User: The target is a bacterial CENP-V/GFA domain-containing protein: MSESSIHGGCLCGAVTFEVEPPFKLMAHCHCSRCRKGTGTGHATNLAVDAGQLRWLSGEEAITRYELPTAKSFGKWFCSHCGCPVPRLRRGGKIMIVPAGSLDTAPPMSPTDHIFWGSRAPWGCASGGLPTHDEYPASW

The starting nanobody, numbered sequentially along its chain, is: QVQLQESGGGLVQAGGSLRLSCAVSGILVSKNPTYWYRQAPGKQRELVAIISDKGIPDYADSAKGRFTISRDNTKNTVYLQMDNLKPEDTAVYYCNASTLTEGYWGQGTQVTVSS

Structure prediction before any mutation:
Amino acid sequence: MSESSIHGGCLCGAVTFEVEPPFKLMAHCHCSRCRKGTGTGHATNLAVDAGQLRWLSGEEAITRYELPTAKSFGKWFCSHCGCPVPRLRRGGKIMIVPAGSLDTAPPMSPTDHIFWGSRAPWGCASGGLPTHDEYPASW
Amino acid sequence: QVQLQESGGGLVQAGGSLRLSCAVSGILVSKNPTYWYRQAPGKQRELVAIISDKGIPDYADSAKGRFTISRDNTKNTVYLQMDNLKPEDTAVYYCNASTLTEGYWGQGTQVTVSS
């Protein structure tokens, strides 16, 4: 397990942040909200405790959207370039980190495909991982 | 340091109205989104209404057309006007505010709607 922080940011560099270990979960989510929110076949996110994330710059450039009809879905993004940035999950304890926003690889790999039944028919997904209709029971 | 204090709950007959207030200190409602949640006995806490950091309101389906969220930036206070109340609106109502790294909760205020 790495003890080093991992840096990340948006494409234009306005928003930057740092995430400390440990890393709880990393998964591919195929739900329709994640597909719309990313514009791709799935989202790949890490979940960390909120206190593990530190904003380094550009907090004022973060636009926050919360979907009121979902139990826990929002989209936080850089107002300049539109790129997703980490968001605080409803309840205020968990930060959802888009894996693609990290500058270097976290010391783990995705373990599961969740909401698999909602997957795009054109999407590609890594094989060999367990698939779930919603969340794994062990979560 | 950050404190949220709900008020305005109580007992009301079906069809009645209540206005809830959430007084916020330690962070600005003009820079952070604020939420109203509710929790009925035996149910999970559910979102009712949102007012964004830009002051744009949005609502869960159960609240649309009956509830109005608003804010007063000068008083750093968020309101929930609840009209045409129904017994199923009976719950503890919680104010929640979110910075970019932390969520804060009030203690809650009881709303009871009798038939």

Advisor: All structures and outcomes here come from a prediction model, so real binding may differ.

User: What do p.Asn32Leu and p.Gly103Phe do to the nanobody?

Advisor: It is predicted to bind much more weakly. Asn32 in CDR1 hydrogen-bonds to target Arg64, which leucine's side chain cannot do, while Gly103 in CDR3 grazes target Leu88 and Gly92. The variant has no reliable pose, and either edit could be responsible.

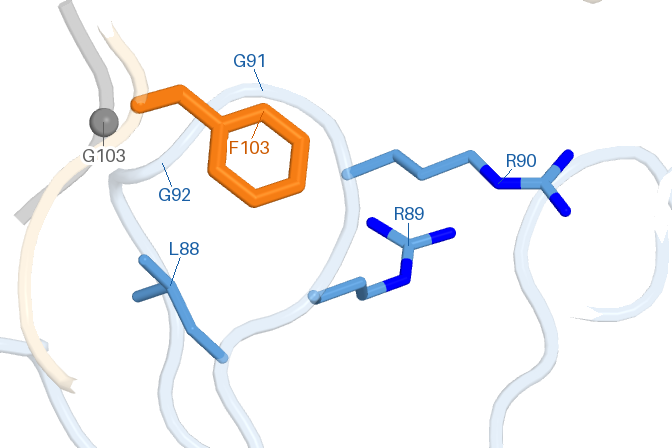
p.Gly103Phe near target Leu88 and Gly92, with the old side chain gray, the new one orange and target residues blue. Dashes in these pictures mark polar contacts in a single prediction; the text follows the consensus of the predictions, so the two can differ.

User: What about p.Thr99Phe with p.Leu100Arg, both in CDR3?

Advisor: Much weaker binding is predicted. Thr99 hydrogen-bonds through its backbone to target Arg64, and Leu100 nestles against target Trp55, Glu59, Ile62, Arg64 and Trp76. Adding bulk and charge at this partly hydrophobic patch may disrupt the fit, though the new placement is uncertain.

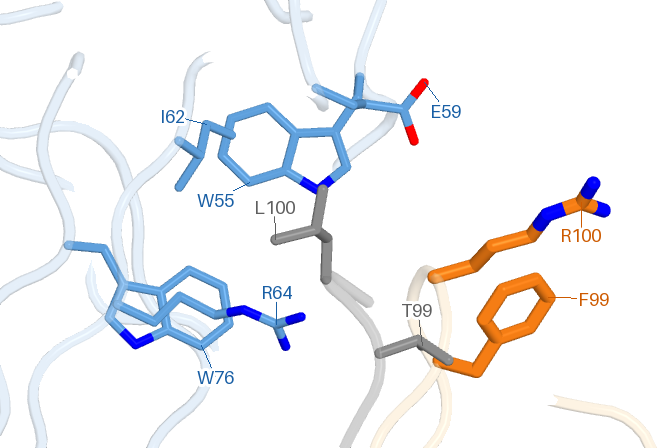
p.Thr99Phe and p.Leu100Arg overlaid on the parent pose, with target Trp55, Arg64 and Trp76.

User: And p.Leu100Pro with p.Glu102Asp?

Advisor: This pair is also predicted to bind far more weakly, with no dependable pose. Glu102 only brushes target Leu88, so I suspect the proline more: it lacks leucine's reach and constrains the CDR3 backbone.

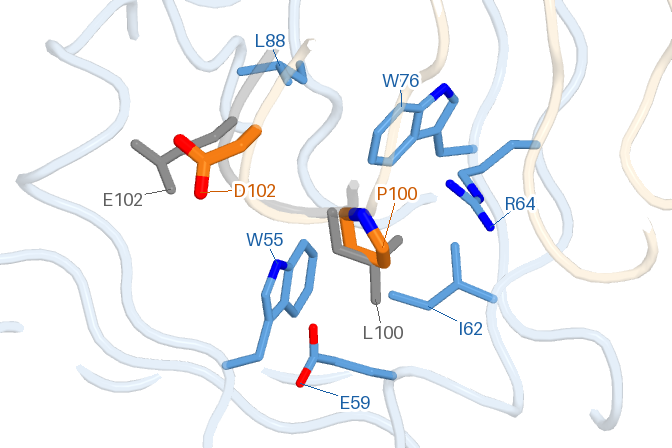
p.Leu100Pro and p.Glu102Asp with target Trp55, Trp76 and Leu88.

User: Suppose p.Leu100Pro comes with p.Gly103Ile instead.

Advisor: Predicted binding is again much weaker, and the pose is unresolved. Losing Leu100's packing may explain both proline trials, but a branched residue replacing flexible Gly103 could also strain the loop.

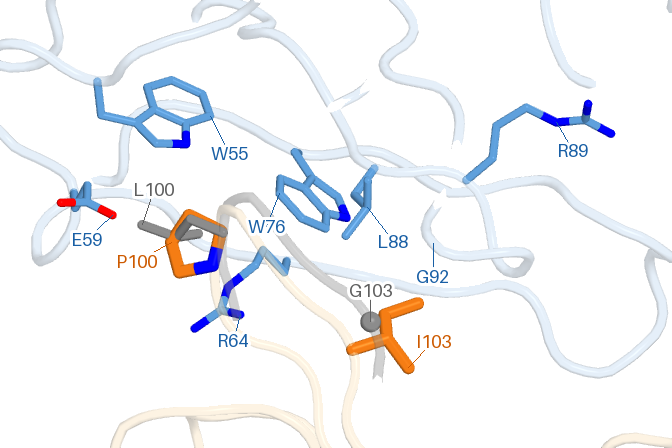
p.Leu100Pro and p.Gly103Ile with target Trp55, Trp76 and Leu88.

User: How does p.Pro33Glu fare alone?

Advisor: The nanobody is predicted to bind much more weakly. Pro33 in CDR1 rests against target Arg64. Glutamate might seem a good partner for arginine, but no convincing pose emerges. Perhaps the site needs nonpolar packing, or nearby target Glu66 repels the acid.

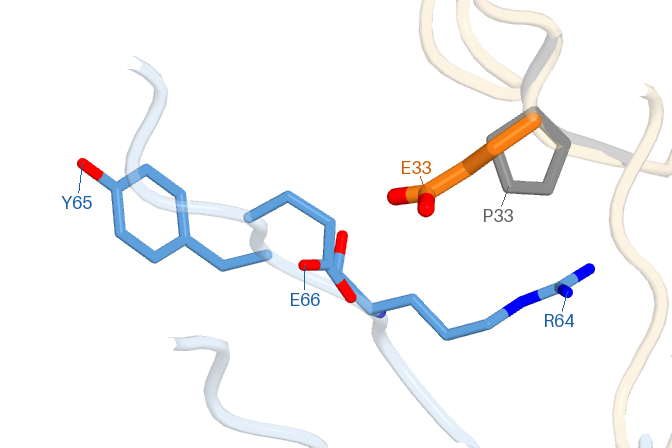
p.Pro33Glu overlaid on the parent pose, beside target Arg64 and Glu66.

User: What happens with p.Asp58Glu and p.Glu102Arg?

Advisor: The prediction is weaker binding. Asp58 in CDR2 lies against target Pro68, and Glu102 sits at the fringe by target Leu88. One edit lengthens a side chain and the other reverses a charge, but without a trustworthy pose the cause stays open.

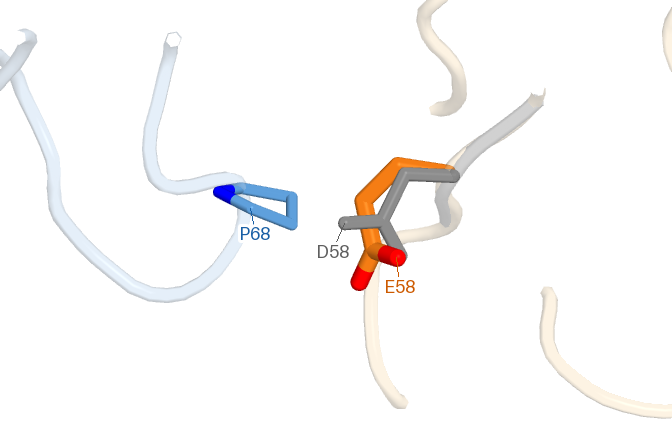
p.Asp58Glu overlaid on the parent pose, next to target Pro68.

User: And p.Asp58Glu with p.Tyr35Arg?

Advisor: These are predicted to bind more weakly too, so the starting design remains the parent sequence. Tyr35 in CDR1 packs against target Glu66. Arginine could in principle form a salt bridge there, but it gives up the ring, and no stable placement is found. The edit at 58 may contribute as well.

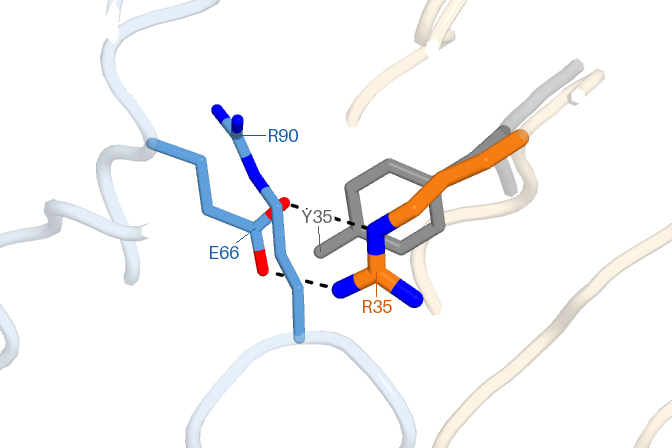
p.Tyr35Arg with target Glu66 and Arg90.

User: What comes of p.Pro33Phe with p.Tyr59Phe?

Advisor: The pair is predicted to bind more tightly and becomes the parent sequence. Where Pro33 packs against target Arg64 alone, Phe33 also reaches target Glu66, plausibly covering the nonpolar stems of these charged side chains. Position 59 in CDR2 only skims target Pro68 either way, making Phe33 the likelier contributor, though this trial does not separate them.

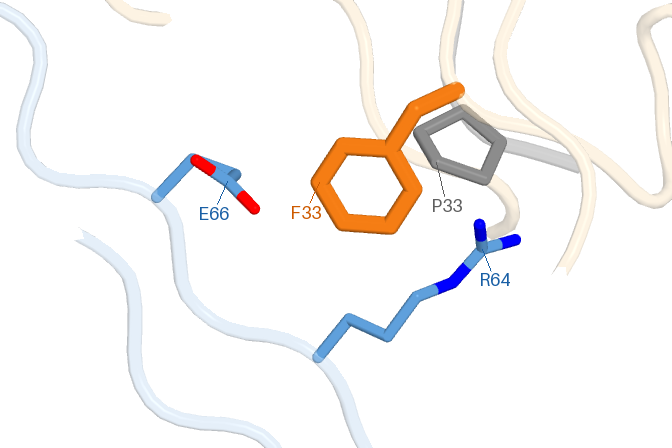
p.Pro33Phe against target Arg64 and Glu66.

User: How about p.Tyr35Phe with p.Thr101Ser?

Advisor: Tighter binding is predicted, and both edits join the parent sequence. Phe35 keeps the packing against target Glu66, so the hydroxyl appears dispensable. Ser101 in CDR3 keeps threonine's light contacts with target Ala50, Trp55, Leu88 and Met95, but leaves target Leu53. The nanobody's Ser98 also gains a side-chain hydrogen bond to target Arg64. The loop may settle better, though neither edit can be credited alone.

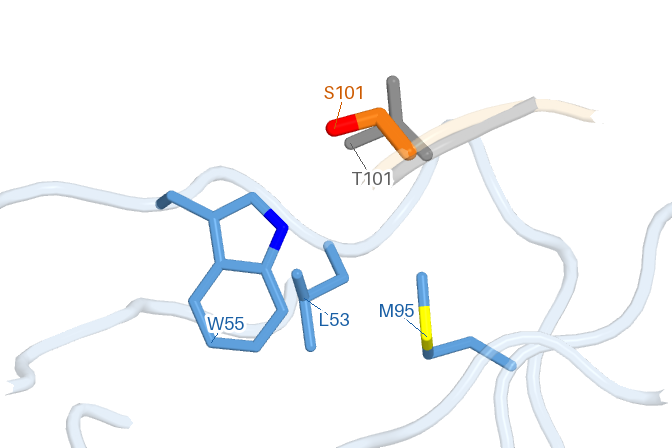
p.Thr101Ser near target Leu53, Trp55 and Met95.

User: What do p.Phe33Leu and p.Leu100Arg do?

Advisor: They are predicted to bind more weakly. Leu33 still touches target Arg64 and Glu66. Arg100 retains leucine's contacts, including a backbone hydrogen bond to target Trp55, and adds bonds to the backbone of target Glu59 and Ile62. However, it brings positive charge close to target Arg64. That arginine loses Ser98's side-chain bond, while gaining a salt bridge from the nanobody's Asp53 and a backbone bond from its Lys31. Repulsion, or the lost ring at 33, may outweigh the gains.

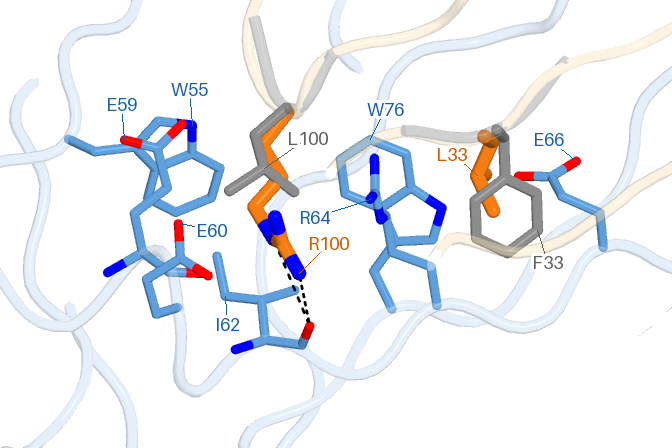
p.Phe33Leu and p.Leu100Arg with target Glu59, Ile62, Arg64 and Glu66.

User: And p.Phe33Ser with p.Leu100Phe?

Advisor: Binding is predicted to be far weaker, with no settled pose. Serine offers little surface to cover target Arg64 and Glu66, and a rigid ring may not fit Leu100's place by target Trp55 and Trp76. Either could account for the drop.

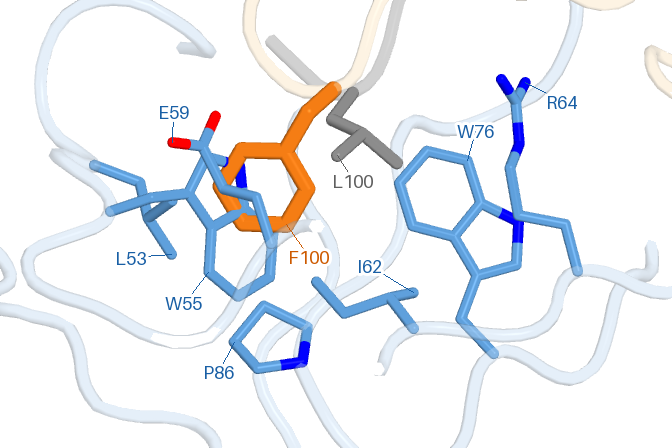
p.Leu100Phe overlaid on the parent pose, among target Trp55, Ile62 and Trp76.

User: What about p.Phe33Tyr with p.Ile50Leu?

Advisor: This variant is predicted to bind much more weakly, conservative as the edits look. Phe33 and CDR2's Ile50 both pack against target Glu66, and Ile50 also meets target Pro68. An added hydroxyl or shifted branch might upset a close fit, but the pose is too uncertain to tell.

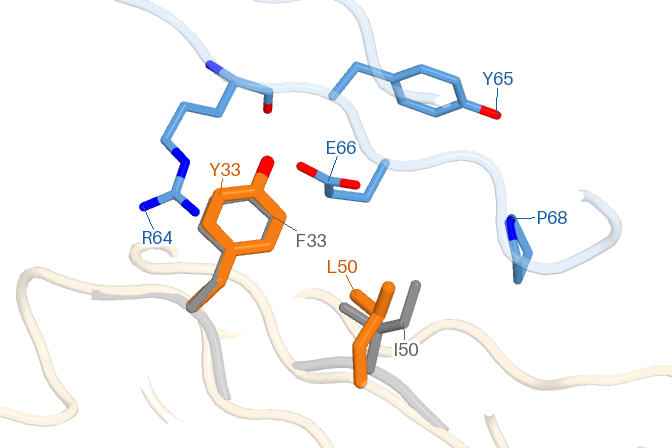
p.Phe33Tyr and p.Ile50Leu overlaid on the parent pose, with target Arg64, Glu66 and Pro68.

User: How do p.Leu100Ala and p.Ser101Glu fare?

Advisor: The model predicts much weaker binding and cannot place the nanobody reliably. Alanine removes most of Leu100's packing surface, while glutamate introduces charge where Ser101 borders target Trp55, Leu88 and Met95. Both seem ill suited to these nonpolar neighbors.

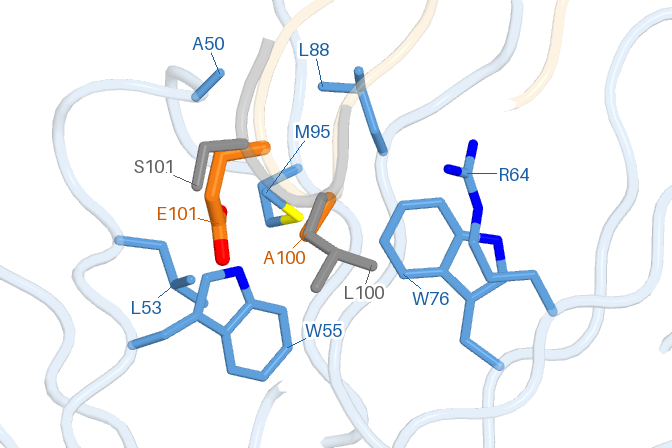
p.Leu100Ala and p.Ser101Glu overlaid on the parent pose, with target Trp55, Trp76 and Met95.

User: What if p.Phe59Tyr is combined with p.Ser98Leu?

Advisor: Predicted binding is about the same, and the parent sequence stays. Restored Tyr59 still only skims target Pro68. Leu98 keeps the backbone bond to target Arg64 and trades serine's side-chain bond for packing against target Leu88. The nanobody's Lys31 and Asp53 engage that arginine, while its Ile50 loses contact with target Glu66. These shifts may cancel.

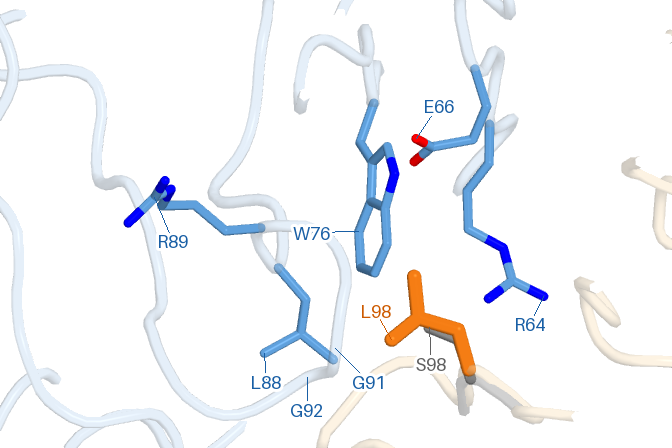
p.Ser98Leu with target Arg64, Glu66 and Leu88.

User: And p.Ser98Glu alone?

Advisor: It is predicted to bind about as tightly as the parent sequence and is not kept. Glu98 preserves only the backbone bond to target Arg64, which again picks up the nanobody's Lys31 and Asp53. The glutamate packs against target Leu88 and hydrogen-bonds to the backbone of target Gly91 and Gly92, but its closeness to negatively charged target Glu66 may offset this.

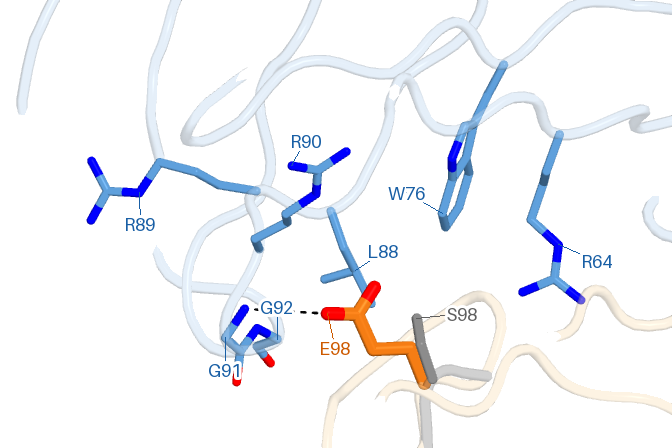
p.Ser98Glu with target Arg64, Leu88, Gly91 and Gly92.

User: What do p.Ile50Val and p.Leu100His do?

Advisor: Together they are predicted to bind far more weakly. The shorter Val50 loses steady contact with target Glu66 and Pro68. His100 stays against the target's tryptophans and hydrogen-bonds to target Glu59, but no longer packs against target Arg64. The new bond apparently cannot make up for packing lost at both positions.

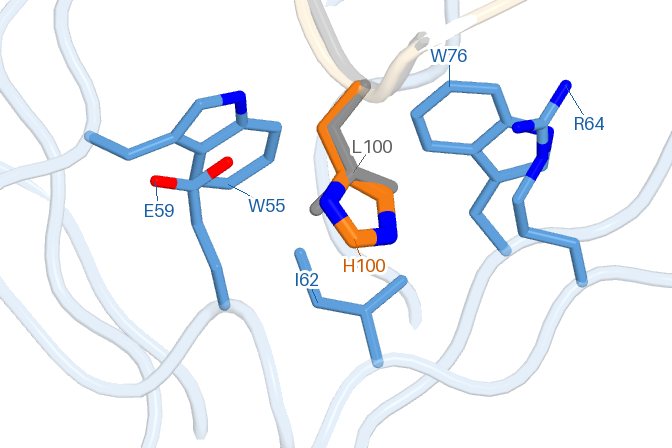
p.Leu100His with target Trp55, Glu59, Arg64 and Trp76.

User: How about p.Ser98Asp with p.Ser101Ala?

Advisor: Weaker binding is predicted. Asp98 keeps the backbone bond to target Arg64 and touches target Leu88, but lacks both serine's side-chain bond and glutamate's bonds to the target's glycines. Ala101 makes the same light contacts as serine. A poorly compensated charge or the missing hydroxyl at 101 could be the cost; the contacts do not settle it.

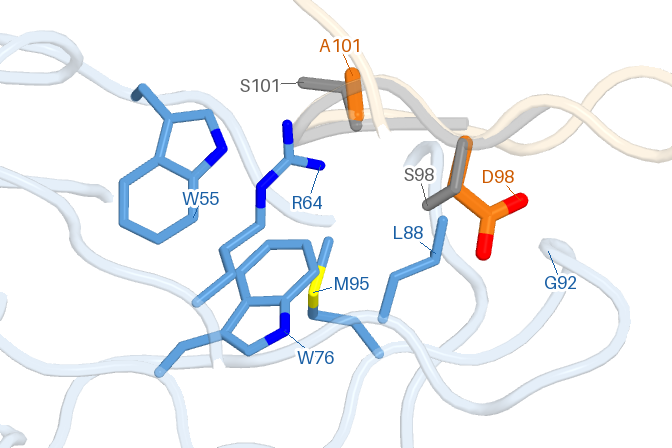
p.Ser98Asp and p.Ser101Ala with target Arg64, Leu88 and Met95.

User: What does p.Gly103Ser do?

Advisor: The nanobody is predicted to bind more tightly, and the edit is kept. Glycine only grazes target Leu88 and Gly92, whereas serine packs against target Gly91. A small side chain seems to fill the space beside this target loop, where phenylalanine and isoleucine, each tried with another edit, may be too bulky.

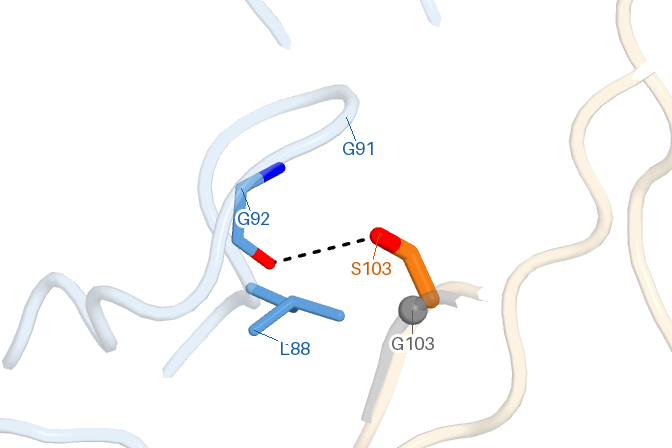
p.Gly103Ser beside target Leu88, Gly91 and Gly92.

User: Which design comes out best overall?

Advisor: The one carrying p.Pro33Phe, p.Tyr35Phe, p.Tyr59Phe, p.Thr101Ser and p.Gly103Ser. It has a confidently modeled interface and is predicted to bind much more tightly than the start.

Its sequence is: QVQLQESGGGLVQAGGSLRLSCAVSGILVSKNFTFWYRQAPGKQRELVAIISDKGIPDFADSAKGRFTISRDNTKNTVYLQMDNLKPEDTAVYYCNASTLSESYWGQGTQVTVSS

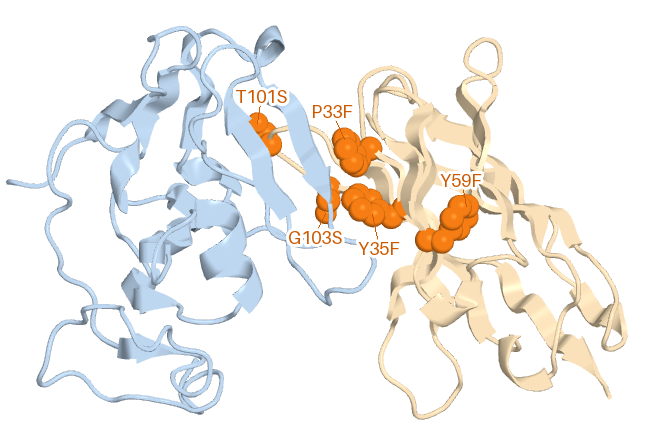
The final complex, with the target pale blue, the nanobody pale orange and side chains that differ from the start as orange spheres.

User: What does this target want from a binder?

Advisor: The predictions favor nonpolar packing around the target strand bearing Arg64 and Glu66. On the nanobody, Phe33 covers both, Phe35 meets target Glu66 and Arg90, and Ile50 spans target Glu66 and Pro68. Leu100 fits against target Trp55, Ile62 and Trp76, while the backbone at 98 and 99 hydrogen-bonds to target Arg64.

Small serines suit positions 101 and 103, and 98 accommodates serine, leucine or glutamate. Around this core, the nanobody's Leu47 and Asp58 rest against target Pro68, and its framework residues Tyr37, Gln44 and Trp105 meet target Arg90, Lys71 and Gly91, respectively.

The predictions argue against glutamate at 33. More tentatively, since these edits come in pairs, they disfavor replacing Leu100 or Ile50, lengthening Asp58, putting arginine at 35 or aspartate at 98, and adding a large side chain at 103. Here, preserving close packing appears to matter more than adding charged partners.